Shaping a minibinder for the Trp operon repressor

The starting design is a 72-residue minibinder whose three helices rest against the Trp operon repressor from Alteromonadales. Nothing here is measured; structures and outcomes alike are computed predictions.

Target: MFNELLRNITSKDDISLILPMLLSSEELNAINARTLVYKELLLAERSQREIARIHNISIATITRGSNNLKAMSDKEKQLLQTLLIRE

Starting design: SETEEMIAEGEGMLDYMEKSDDKILQLAGEAFERHLNNFKKDPGDPKATTALMLALLIGKKLIFDAQERANQ

Predicted complex (target, then binder):
């Protein structure tokens, strides 16, 4: 079933439409929050308290993101930096 | 089986990423390989299955993006 879906995708626009359809609103909100936390932590320009205040994100969410980032390899972190930090 | 098909899709995608000249695909290959290996160790684990499914979708998008860069 999933393999058929994957094979039928012929453009990146298909992925942009399909991916949100596979997720709940809670899951989408969590992904958005996690992405913001990764970007902020990689930029390293703000304290965790300031990140929480500016984005209305709990300290617990920021701590979980920090722990996940520390567990990543250097190449994984470099990928996130390349994708999330564009000029 | 669906397990064998997912492994075959994953292995093909990893090979493409590893052989690519695209820097983003080369970086993505390490993360993708980890998810593929986790699935292979325990195909019955819902977390490993979901992680590989998402990795396949994201990997396909990254490949499309790389192909667009190559055509510019």
């Amino acid at each position: 079933m999933f393999n058929e879906l994957l094979r039928n995708i012929t453009s990146k626009d298909d992925i942009s439409l399909i991916l949100p359809m596979l997720l709940s609103s809670e899951e989408l909100n969590a992904i958005n929050a996690r992405t913001l936390v990764y970007k902020e932590l990689l930029l390293a320009e703000r304290s965790q308290r300031e990140i929480a205040r500016i984005h209305n994100i709990s300290i617990a969410t920021i701590t979980r993101g920090s722990n996940n980032l520390k567990a990543m390899s250097d190449k994984e972190k470099q990928l996130l930096q390349t994708l999330l930090i564009r000029e | 089986s669906e397990t064998e098909e997912m492994i075959a899709e994953g292995e093909g995608m990893l090979d493409y990423m590893e052989k690519s000249d695209d820097k983003i695909l080369q970086l993505a290959g390490e993360a993708f390989e980890r998810h593929l290996n986790n699935f292979k160790k325990d195909p019955g684990d819902p977390k490993a299955t979901t992680a590989l499914m998402l990795a396949l979708l994201i990997g396909k998008k990254l490949i499309f993006d790389a192909q667009e860069r190559a055509n510019q």

Binder helix 1 meets the target's N-terminus, and helix 2 lies along target residues K75 to L83. Helix 3 covers the target's hydrophobic F2, L6, I9 and I15, then forms salt bridges to its K12. Each mutant is made from, and compared with, the best design so far, called the working design.

Problem 1. Suppose R34→Q/E68→F is introduced into the binder. What happens to binding?

Solution. It is predicted to weaken. Binder R34 and E68 form salt bridges with target E76 and K12, respectively. Both replacements remove a charge, and the mutant cannot be placed reliably on the target. Either lost bridge could be responsible.

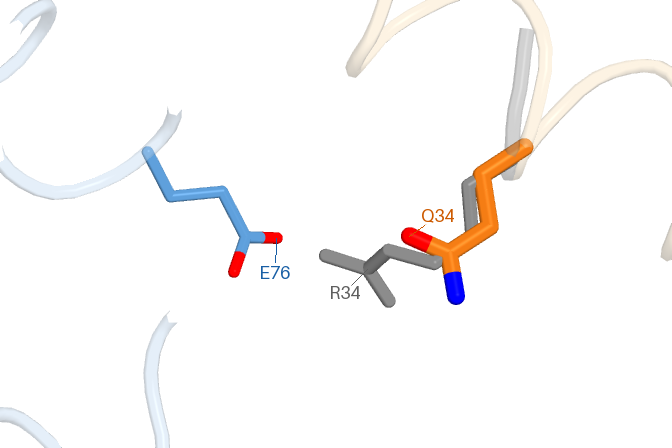
R34→Q beside target E76, with the old side chain gray, the new one orange and target residues blue. Here and below, any dashes link polar atoms that lie close in one sampled model; the text counts only contacts that most of the models share.

Problem 2. Does K23→R/K61→Y improve complementarity with the target?

Solution. Yes, predicted binding improves. Binder K23 only grazes target Q78, whereas arginine hydrogen-bonds to it. Tyrosine at 61 keeps the lysine's contact with target I15 and adds packing against target K12, perhaps also easing repulsion between positive charges. Both replacements enter the working design.

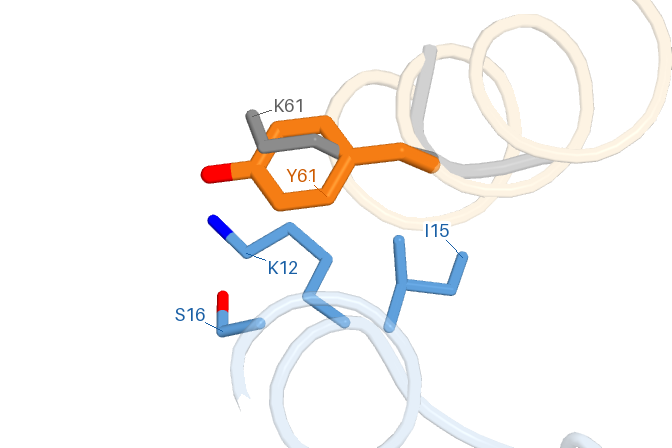
K61→Y beside target K12, I15 and S16.

Problem 3. Does the binder fare worse than the working design after M53→R/K60→M?

Solution. No, it is predicted to bind about the same, and the pair is not kept. Arginine at 53 still lies against target F2. Methionine at 60 retains packing with target L6 and I9 but loses the lysine's hydrogen bonds to their backbone, suggesting those bonds are dispensable.

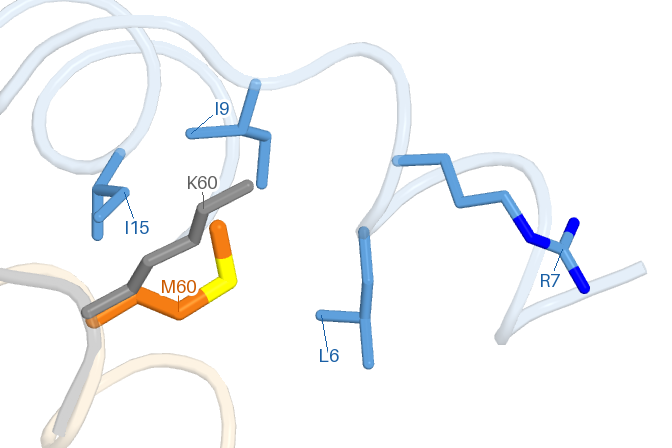
K60→M among target L6, R7, I9 and I15.

Problem 4. Which direction does binding move with E5→R/L57→Q?

Solution. Sharply downward in the prediction, with no dependable pose. In the working design, E5 hydrogen-bonds to target N3 and L57 contacts target F2. Glutamine probably suits that hydrophobic patch poorly, though the charge reversal at 5 may also matter.

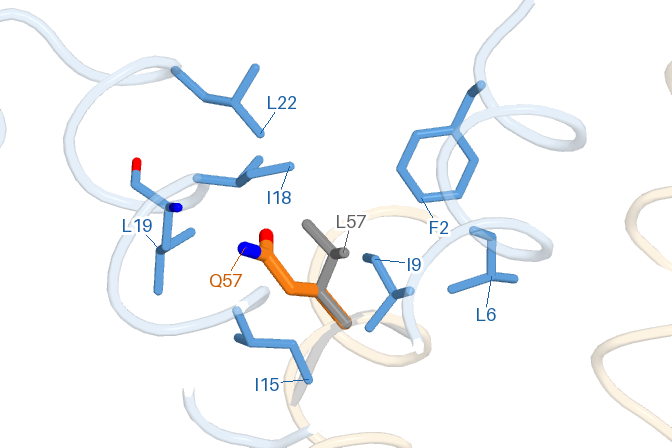
L57→Q overlaid on the earlier pose, near target F2, L6, I15 and L19.

Problem 5. Is L52→F/K60→L tolerated without loss of affinity?

Solution. Yes, and computed affinity even improves, so both are carried forward. Leucine at 60 gives up the lysine's backbone hydrogen bonds and its contact with target L6, settling against target I9 and I15, plausible partners for a nonpolar side chain. Position 52 makes no lasting target contact before or after, but an indirect contribution remains possible.

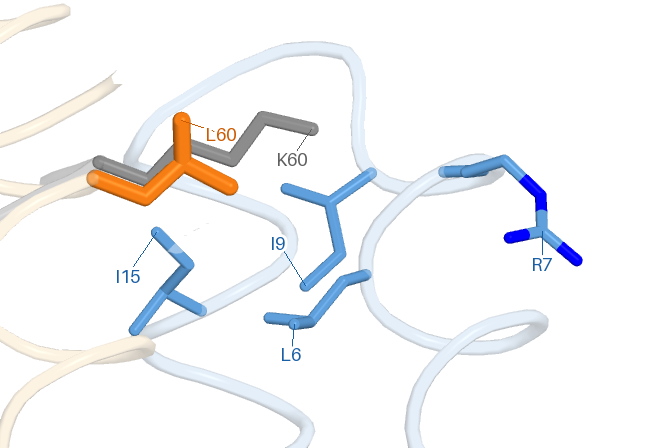
K60→L among target L6, R7, I9 and I15.

Problem 6. Is E9→Q/L56→M favourable or unfavourable for binding?

Solution. Unfavourable, as modelled. Binder position 9 only brushes the target either way, and methionine at 56 touches target F2 and L6 as leucine does. However, binder L60 loses its packing against target I9 and I15, which may explain the decline.

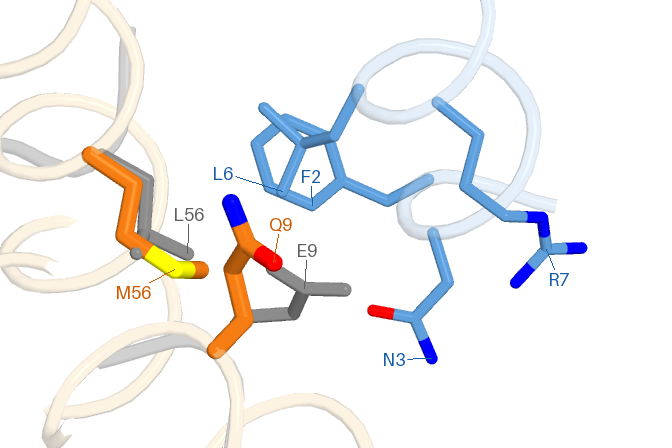
E9→Q/L56→M near target F2, N3, L6 and R7.

Problem 7. Suppose the binder receives E18→K/D65→E. How does binding respond?

Solution. It is expected to weaken. Position 18 stays off the interface, while glutamate at 65 preserves the salt bridge to target K12 and also packs against it. The contacts do not explain this loss.

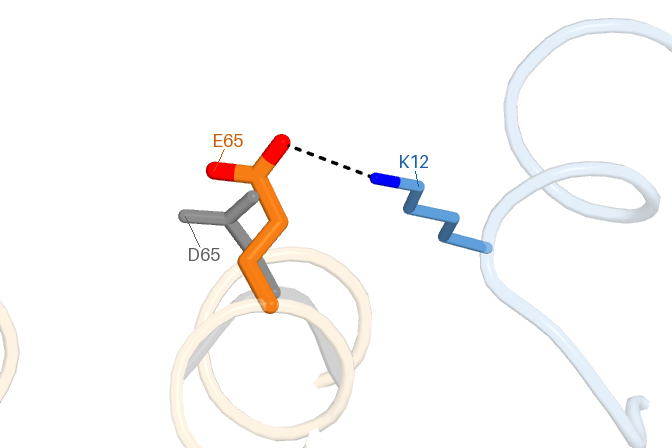
D65→E beside target K12.

Problem 8. Does G29→T/G59→A improve the fit to the target?

Solution. Yes, modelled binding improves, and both join the working design. Neither position contacts the target steadily, before or after. Glycine is flexible and unfavourable in helices, so replacing it may stabilise binder helices 2 and 3.

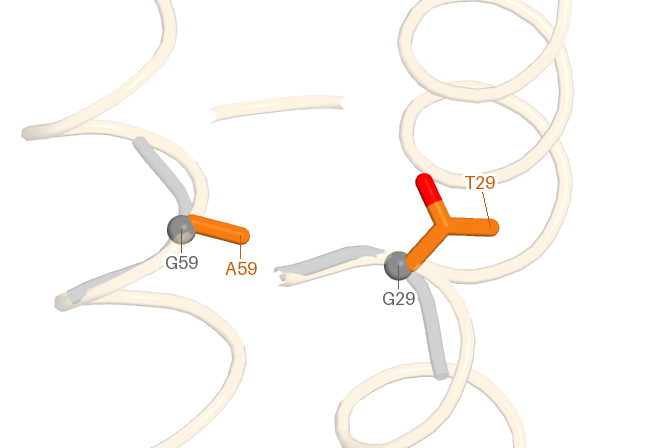
G29→T/G59→A in the binder, with no target residue near enough to draw.

Problem 9. Does L57→E/F64→M leave a poorer binder than the working design?

Solution. Yes, predicted binding is far worse, and no convincing complex emerges. Binder L57 normally meets target F2, while F64 spans target I9, T10, S11, K12 and I15. Placing a charge in the hydrophobic patch while removing that broad ring probably undermines both sites.

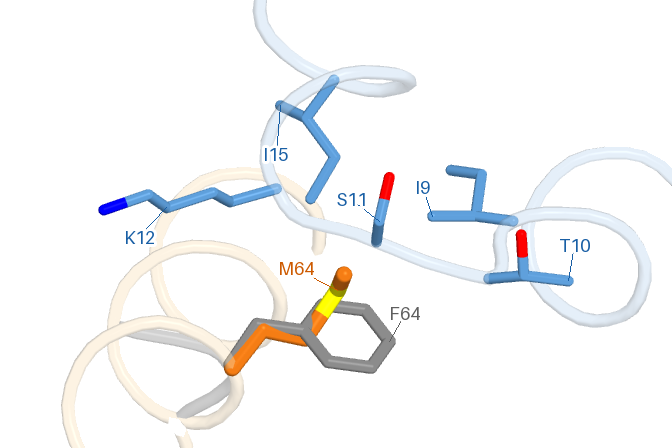
F64→M overlaid on the earlier pose, beside target I9 to K12 and I15.

Problem 10. Which way does binding move with E2→W/F64→M?

Solution. Downward, by prediction. Tryptophan merely skims the target's N-terminus, losing binder E2's hydrogen bonds with target M1 and N3. Methionine at 64 covers target I9 to K12 but misses I15. This decline is milder than the previous one, hinting that L57→E does additional harm there.

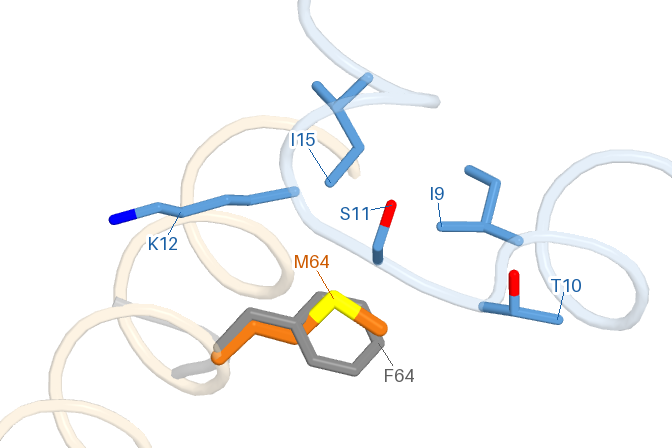
F64→M beside target I9 to K12 and I15.

Problem 11. Can the binder take L54→F/Y61→D without losing affinity?

Solution. No, much predicted affinity is lost. Phenylalanine at 54 turns a faint contact with target L19 into packing against L19 and L23. Aspartate at 61 still touches target K12 and I15 and gains a salt bridge to K12, but binder E68 loses its own. The acids may compete for one lysine; new contacts alone do not guarantee a gain.

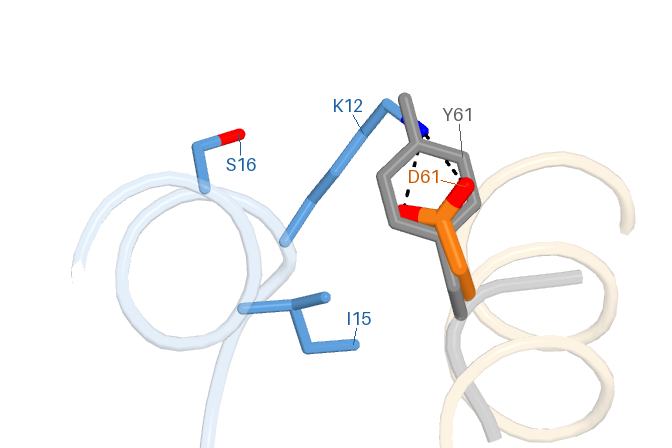
Y61→D beside target K12, I15 and S16.

Problem 12. Does L27→A/R34→D favour or disfavour binding?

Solution. It is predicted to be strongly unfavourable, leaving the binder's placement uncertain. Binder L27 nestles against target K75, Q78 and L79, a space alanine is probably too small to fill. Aspartate at 34 replaces the salt-bridge partner of target E76 with a like charge, inviting repulsion.

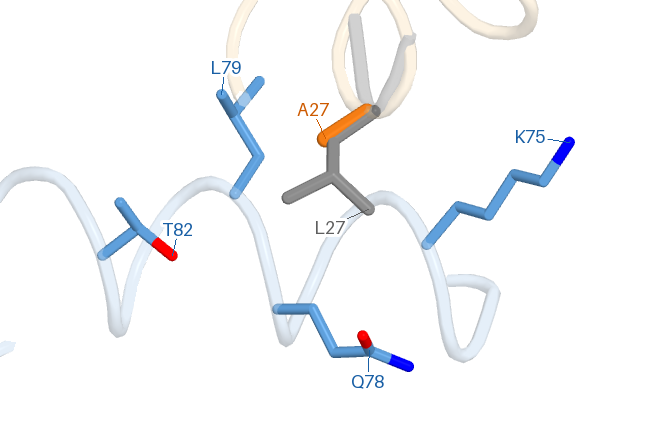
L27→A overlaid on the earlier pose, near target K75, Q78, L79 and T82.

Problem 13. Suppose L56→W/F64→H is introduced. What becomes of binding?

Solution. It is expected to weaken greatly. Tryptophan at 56 keeps target L6 but loses F2, and the more polar histidine at 64 retains only target T10 and S11. Binder E2 and E5 also lose their hydrogen bonds to target N3, suggesting the disturbance spreads to helix 1.

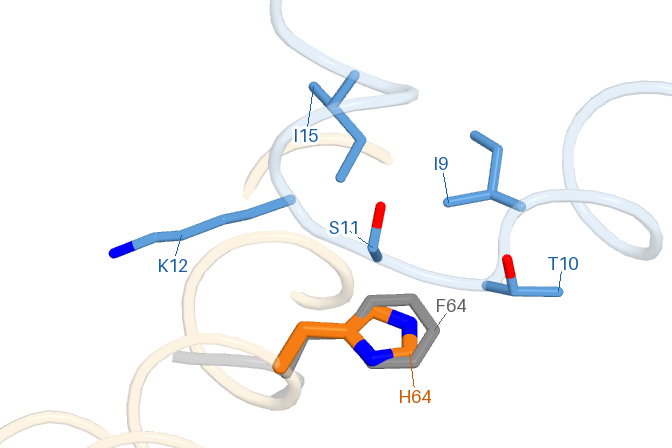
F64→H beside target I9 to K12 and I15.

Problem 14. Does E30→T/L60→M make the interface more complementary?

Solution. No, computed binding is essentially unchanged, and the working design stands. Position 30 trades a hydrogen bond to target S73 for packing against K75. Position 60 keeps target I9 and exchanges I15 for L6. These trades may roughly balance.

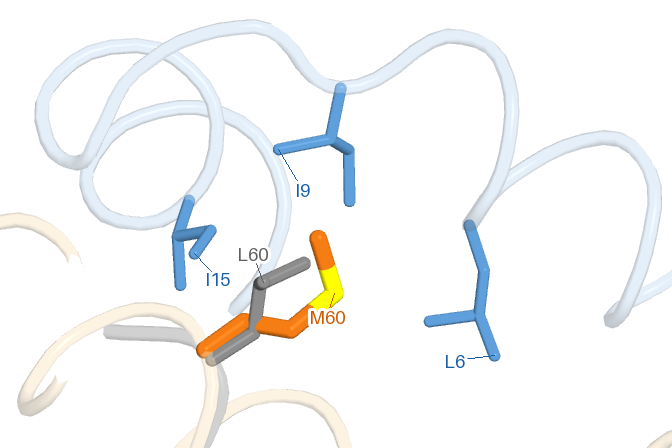
L60→M among target L6, I9 and I15.

Problem 15. Is binding weaker after L57→Y/D65→F than in the working design?

Solution. Yes, it is predicted to be far weaker, with no trustworthy pose. Tyrosine may be too bulky where binder L57 meets target F2, and phenylalanine cannot reproduce binder D65's salt bridge to target K12.

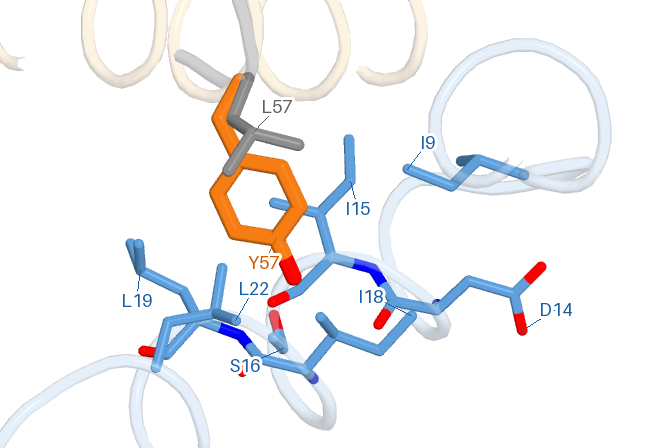
L57→Y overlaid on the earlier pose, near target I9, I15, I18, L19 and L22.

Problem 16. In which direction does L56→D/D65→W move binding?

Solution. Steeply downward, as computed. Aspartate at 56 still touches target L6 but loses F2, and its charge probably suits neither. Tryptophan at 65 rests against target K12 without the former salt bridge. Binder M6 also loses contact with target F2.

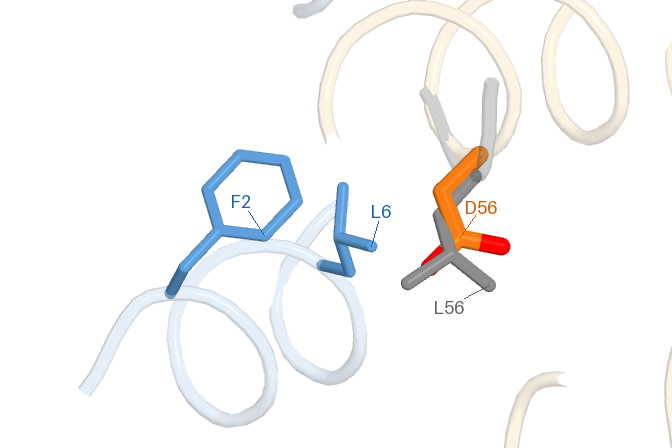
L56→D beside target F2 and L6.

The best design overall is mutant 8, which carries K23→R/G29→T/L52→F/G59→A/K60→L/K61→Y. It is predicted to bind far better than the starting design, with a confidently modelled interface.

Final design: SETEEMIAEGEGMLDYMEKSDDRILQLATEAFERHLNNFKKDPGDPKATTAFMLALLIALYLIFDAQERANQ

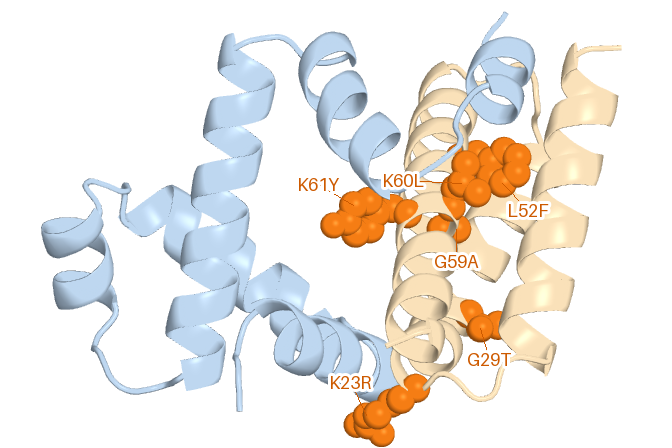
The final complex, with the target pale blue, the binder pale orange and side chains that differ from the start as orange spheres.

The predictions favour a binder that covers target F2, L6, I9 and I15 with well-fitted hydrophobic side chains: leucines at 56, 57 and 60, tyrosine at 61 and phenylalanine at 64. Binder L27 supplies similar packing around target L79. At the edges, they favour acids at 65 and 68 for target K12, arginine at 34 for target E76, and glutamates at 2 and 5 for the target's N-terminal region. Replacing helical glycines away from the interface also appears useful.

Because replacements come in pairs, each single-position preference is an inference. Taken together, the predictions argue against polar or oversized residues at 56 and 57, shrinking L27, replacing F64, and removing or reversing the charges that pair with target K12 and E76.